# Nanobody replacements against a Bacteroidota DinB-like protein

The target is a DinB-like domain-containing protein from Bacteroidota.

Target sequence: MQNSINKIRQVRLFILRQLDGLSNEQLNRIPEGFNNNIIWNIAHLICAGQGLSYLRSGLPATVDQKYIVPFRTGTKPEGIIADAETDTIKELFINSIDDMERDYNNSIFQQQTYTPSEGIQKGYGITLSNIDDALDFLLYHEGLHSGQILALKRLVV

Starting nanobody, numbered sequentially like the target: QVQLQESGGGLVQAGGSLRLSCVASGRTSSGDERVWFRQAPGKERKFVAAIDDAVTLYAESVKGRFTISRDNAKNTVHLQMNSLKPEDTAVYYCHSFIGYLQRHYWGKGTQVTVSS

All structures and rankings here come from computational prediction, and none is an experimental measurement.

## The CDR loops around target R56 and G74

The first mutant combines L57I and H104R, and it ranks far lower than the starting design. Originally, binder L57 in CDR2 only grazes target L55, Q65, I68, V69 and R72, while H104 in CDR3 rests against target G74. The mutant has no reliable predicted pose. A long, charged arginine may fit poorly over glycine's exposed backbone, but either replacement could be responsible.

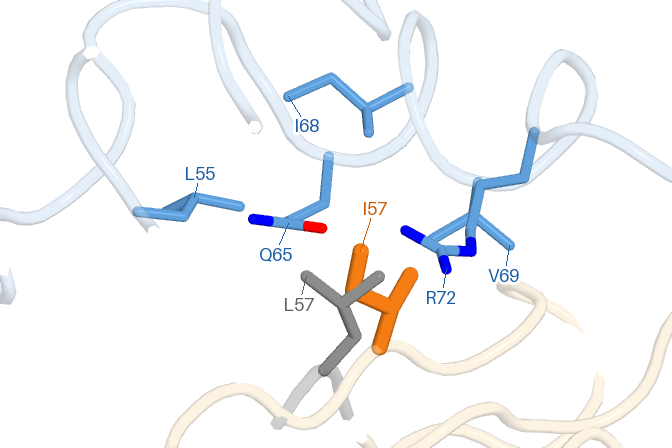
L57I beside target L55, Q65, I68, V69 and R72, with the old side chain gray, the new one orange and the target blue. These views use one predicted model apiece and draw its polar contacts as dashes; the discussion ignores those that don't recur across predictions.

With T28D and D52W, the ranking stays about level, and the starting design is kept. Binder position 28 makes no consistent contact either way. D52 forms a salt bridge with target R56, whereas tryptophan only brushes L55 and R56. Elsewhere, binder S30 and G31 lose their hydrogen bonds to target E118, A54 leaves target T115, and S30 gains a backbone hydrogen bond to target K122. The salt bridge is evidently dispensable in this combination.

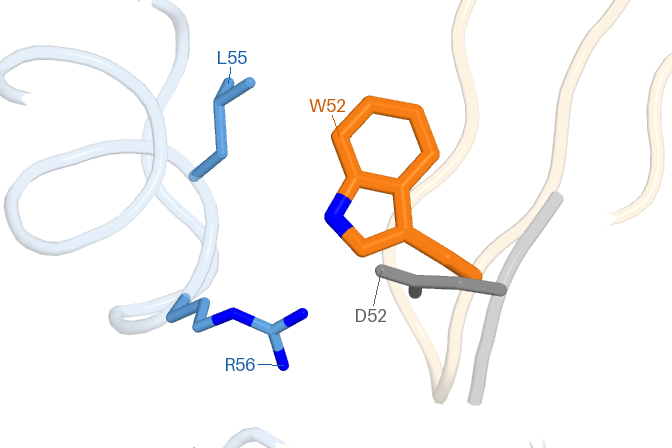
D52W next to target L55 and R56.

G31S together with F97L ranks far lower. Binder G31 hydrogen-bonds through its backbone to target E118, and F97 lies against target T73 and G74. Serine restricts the backbone more than glycine, and leucine lacks the flat ring. The mutant cannot be placed with confidence, so the cause stays open.

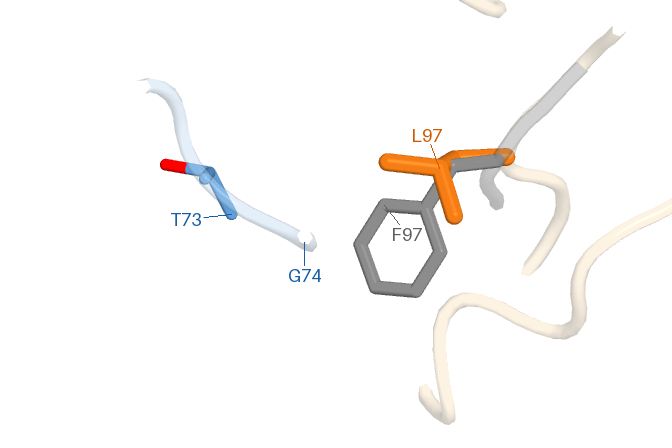
F97L overlaid on the earlier pose, with target T73 and G74.

Pairing D52Q with V55R also drops the design far down the ranking. Binder D52 and V55 both meet target R56, one by charge and the other by packing that extends to L55. No dependable pose emerges. Removing an acid while adding an arginine plausibly makes this part of CDR2 a poor partner for a positive side chain.

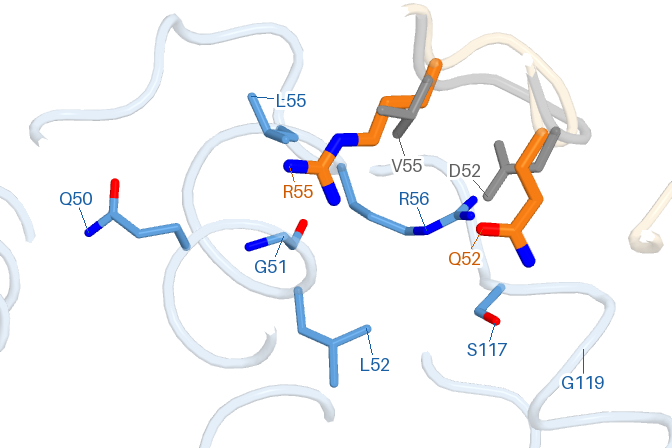
V55R and D52Q overlaid on the earlier pose, near target L55, R56 and their neighbors.

Y100F on its own ranks far lower. Binder Y100 leans on target K122, and phenylalanine keeps the ring while dropping only the hydroxyl. Yet the predicted pose becomes uncertain. No hydrogen bond from that hydroxyl is seen, so the contacts do not explain the result.

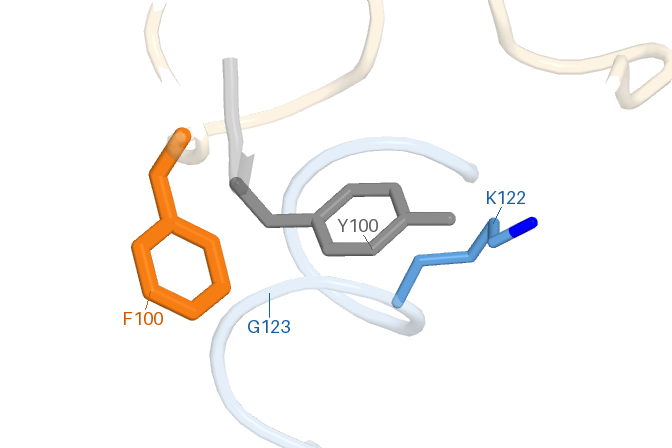
Y100F overlaid on the earlier pose, beside target K122 and G123.

A mutant carrying A54E and F97V lands far below the starting design. Binder A54 sits against target T115, and F97 covers T73 and G74. Glutamate adds charge to an already acidic loop, and valine may be too short to reach F97's partners. Without a trustworthy pose, both explanations remain guesses.

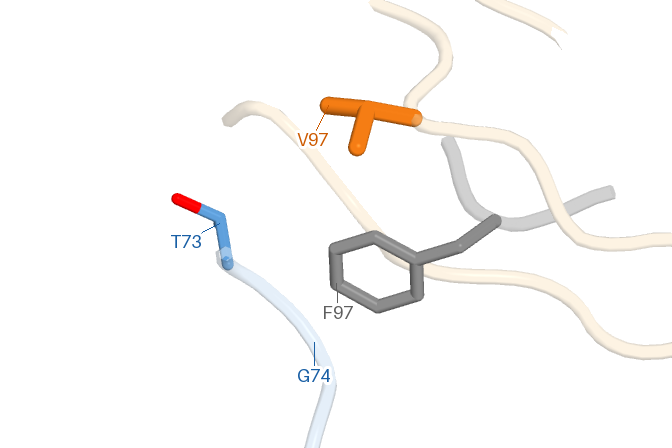
F97V with target T73 and G74.

## CDR1, CDR3 and the target helix at E118 to Y124

S30T leaves the ranking essentially unchanged and is not carried forward. Threonine hydrogen-bonds to target E118 just as serine does, and its extra methyl group appears to add nothing.

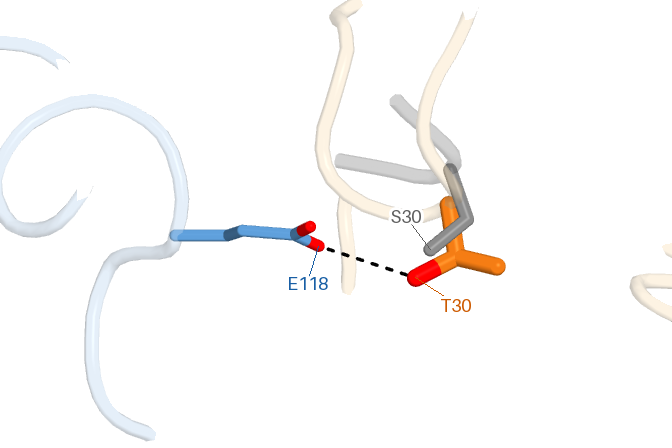
S30T beside target E118.

Combining S30Y with L57I ranks far higher, making this mutant the best design so far. Binder Y30 trades serine's hydrogen bond for packing against target E118 and K122. I57 skims the same target residues as leucine did, and binder A54 loses contact with target T115. Neither replacement can be credited alone. Since L57I is acceptable here, suspicion for the first mutant's drop shifts toward H104R.

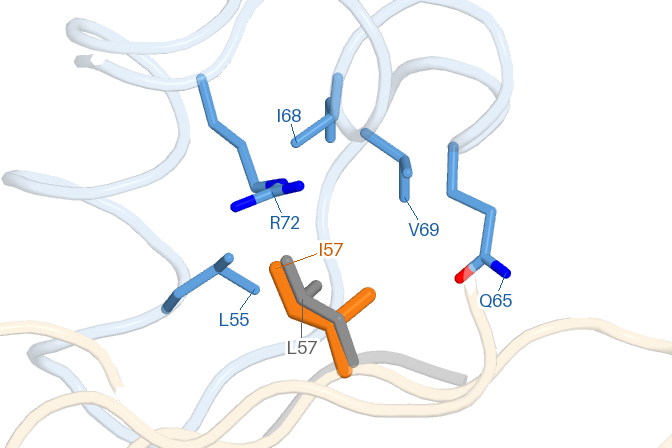
L57I among target L55, Q65, I68, V69 and R72.

Adding G99W and Y100F moves the design higher again, and both are kept. Binder G99 had no consistent target contact, but tryptophan lies across target G119, G123 and Y124 and hydrogen-bonds to the backbone of G119. F100 sits on target K122 and G123, as tyrosine did in the preceding design.

Glycines leave a helix's backbone exposed, which suits a broad ring with a hydrogen-bond donor. That makes W99 the likelier source of the gain, although it is not tested alone. Y100F, so costly in the starting design, is tolerated in this setting.

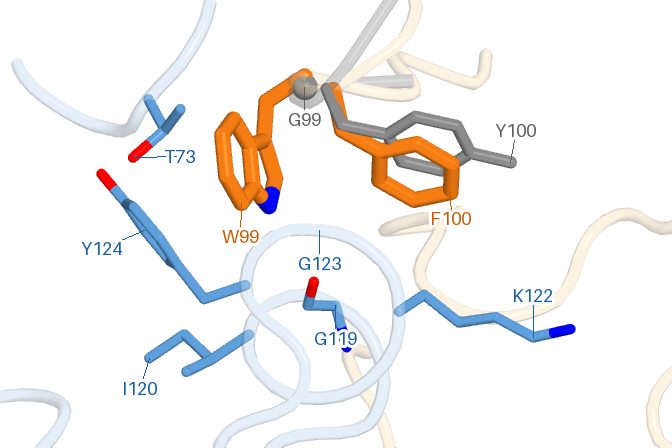
G99W and Y100F near target G119, K122, G123 and Y124.

E33R with Y58S ranks far lower than the best design so far. Binder E33 lies along target R72 and forms a salt bridge with it, while Y58 makes a backbone hydrogen bond to target Q65. The mutant has no convincing pose. Facing R72 with another arginine probably causes repulsion, though losing the tyrosine ring could also matter.

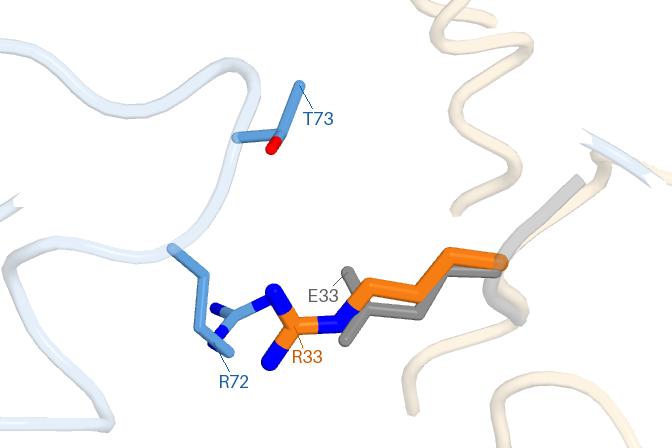
E33R overlaid on the earlier pose, with target R72 and T73.

The single replacement Y30G ranks higher and becomes the best design so far. Binder Y30 had been resting on target K122, whereas glycine makes only glancing contact with E118 and K122. Meanwhile, binder F100 gains packing against target G119. The ring at position 30 is therefore unnecessary here, and removing it may let CDR3 settle closer to the helix.

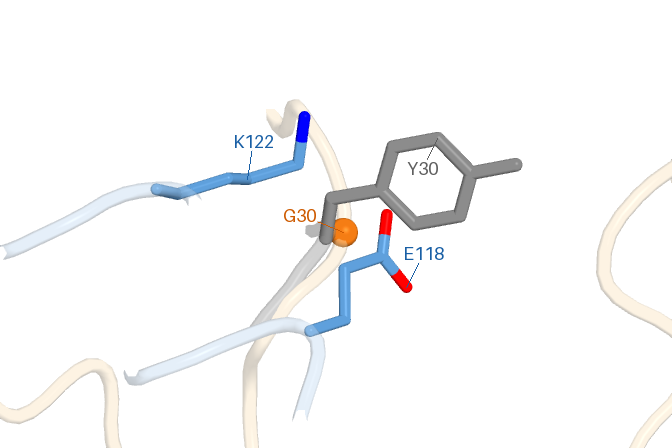
Y30G near target E118 and K122.

## The target loop at Q65 to G74 and neighboring L55 and R56

F97L, now by itself, ranks about the same, so phenylalanine stays. Leucine only just reaches target T73 and G74. Binder E33 also loses its packing on target R72, and W99 loses its hydrogen bond to G119 and its packing on G123. The ring may help position its neighbors, but the ranking does not depend on it in this design.

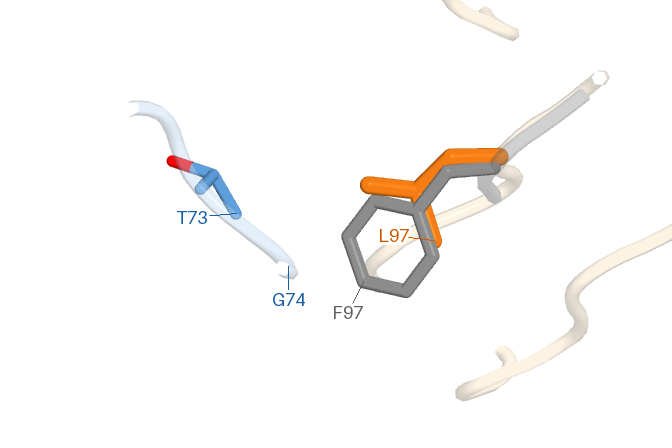
F97L beside target T73 and G74.

S29T and I57R together rank far lower. In the best design so far, binder S29 makes a backbone hydrogen bond to target K122, and I57 nestles against target L55. No reliable pose is found for the mutant. Arginine seems the harsher replacement, bringing positive charge to a largely hydrophobic patch near target R72, but its effect is not isolated.

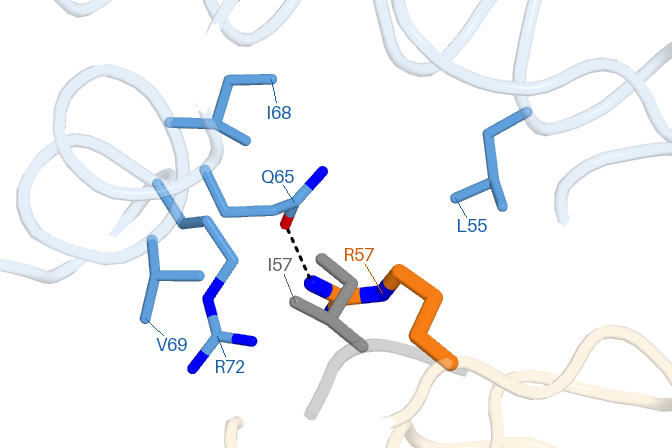
I57R with target L55, Q65, I68, V69 and R72.

For D52L plus Y58F, the result is a far lower rank. Binder L52 hardly reaches target R56 and cannot form aspartate's salt bridge, while F58 preserves the backbone hydrogen bond to target Q65. The lost charge pair is the visible suspect. However, the earlier D52W mutant held level without it, so the context or the missing Y58 hydroxyl may contribute.

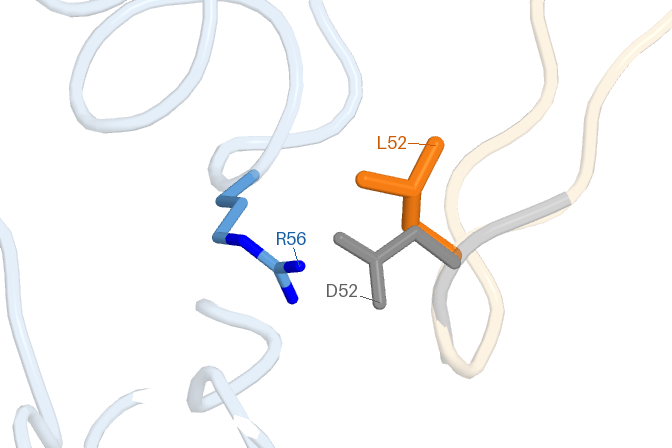
D52L next to target R56.

D52K alongside I57V falls far below the best design so far. Lysine puts a positive charge where aspartate paired with target R56, and valine shortens the side chain that meets target L55. Repulsion is a reasonable inference, but the pose is too uncertain to confirm it.

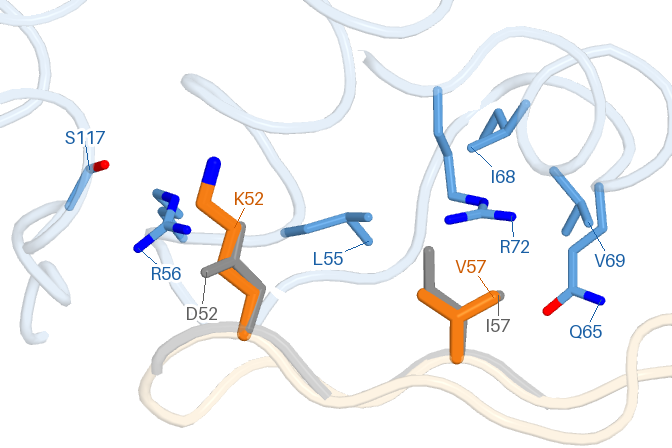
I57V and D52K overlaid on the earlier pose, near target L55, R56, V69 and R72.

The mutant with G30I and E33M ranks far lower. Binder G30 only brushes target E118 and K122, while E33 both packs and pairs with target R72. The prediction settles on no clear pose. Methionine cannot make the salt bridge, which may matter more than isoleucine's bulk, since position 30 has already accommodated tyrosine.

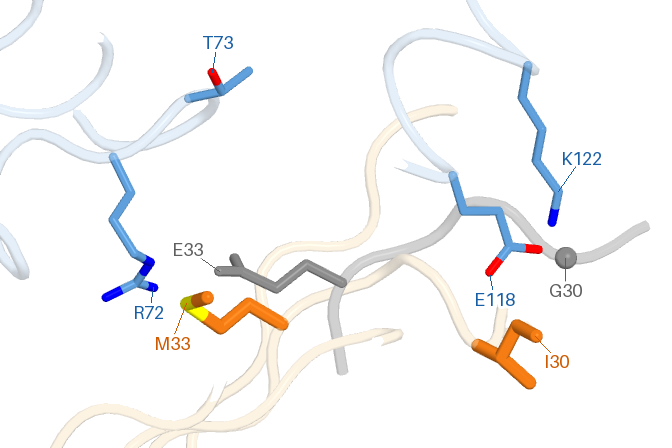
E33M and G30I with target R72, T73, E118 and K122.

## What the target wants

The overall best design carries S30G, L57I, G99W and Y100F. It ranks far higher than the start and has a confidently predicted interface.

Final sequence: QVQLQESGGGLVQAGGSLRLSCVASGRTSGGDERVWFRQAPGKERKFVAAIDDAVTIYAESVKGRFTISRDNAKNTVHLQMNSLKPEDTAVYYCHSFIWFLQRHYWGKGTQVTVSS

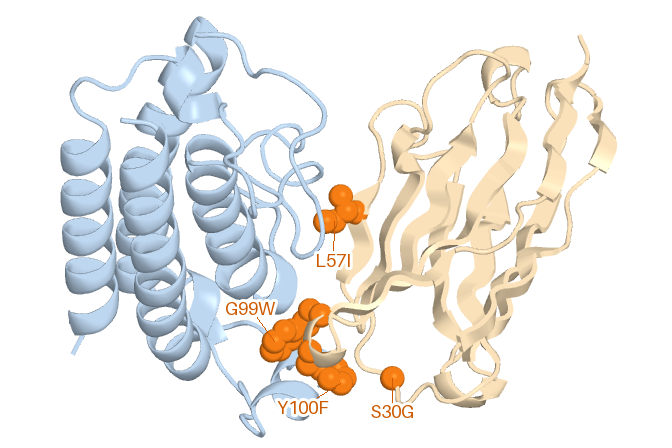
The final complex, with the target pale blue, the binder pale orange and side chains that differ from the start as orange spheres.

The predictions favor acidic binder side chains opposite the target's arginines: E33 for R72, and D52 and D53 for R56. They also favor aromatic rings on the glycine-containing helix, with binder W99 over target G119, G123 and Y124, and F100 over G119, K122 and G123. Glycine is preferred to tyrosine at binder position 30, where a hydrogen bond to target E118 is not required.

Hydrophobic binder residues cover much of the rest: V55 and I57 on target L55, framework F47 on V69 and R72, and F97 on T73 and G74, where leucine ranks similarly. Binder H104 also rests on target G74. Binder S29 makes a backbone hydrogen bond to target K122, while Y58 and framework K63 hydrogen-bond to target Q65.

The main thing to avoid is new positive charge facing this surface. Every mutant placing arginine or lysine at binder position 33, 52, 55, 57 or 104 ranks far lower, although each also carries a second replacement. Even a conservative replacement such as Y100F fares differently between designs, so its predicted effect needs rechecking whenever other positions change.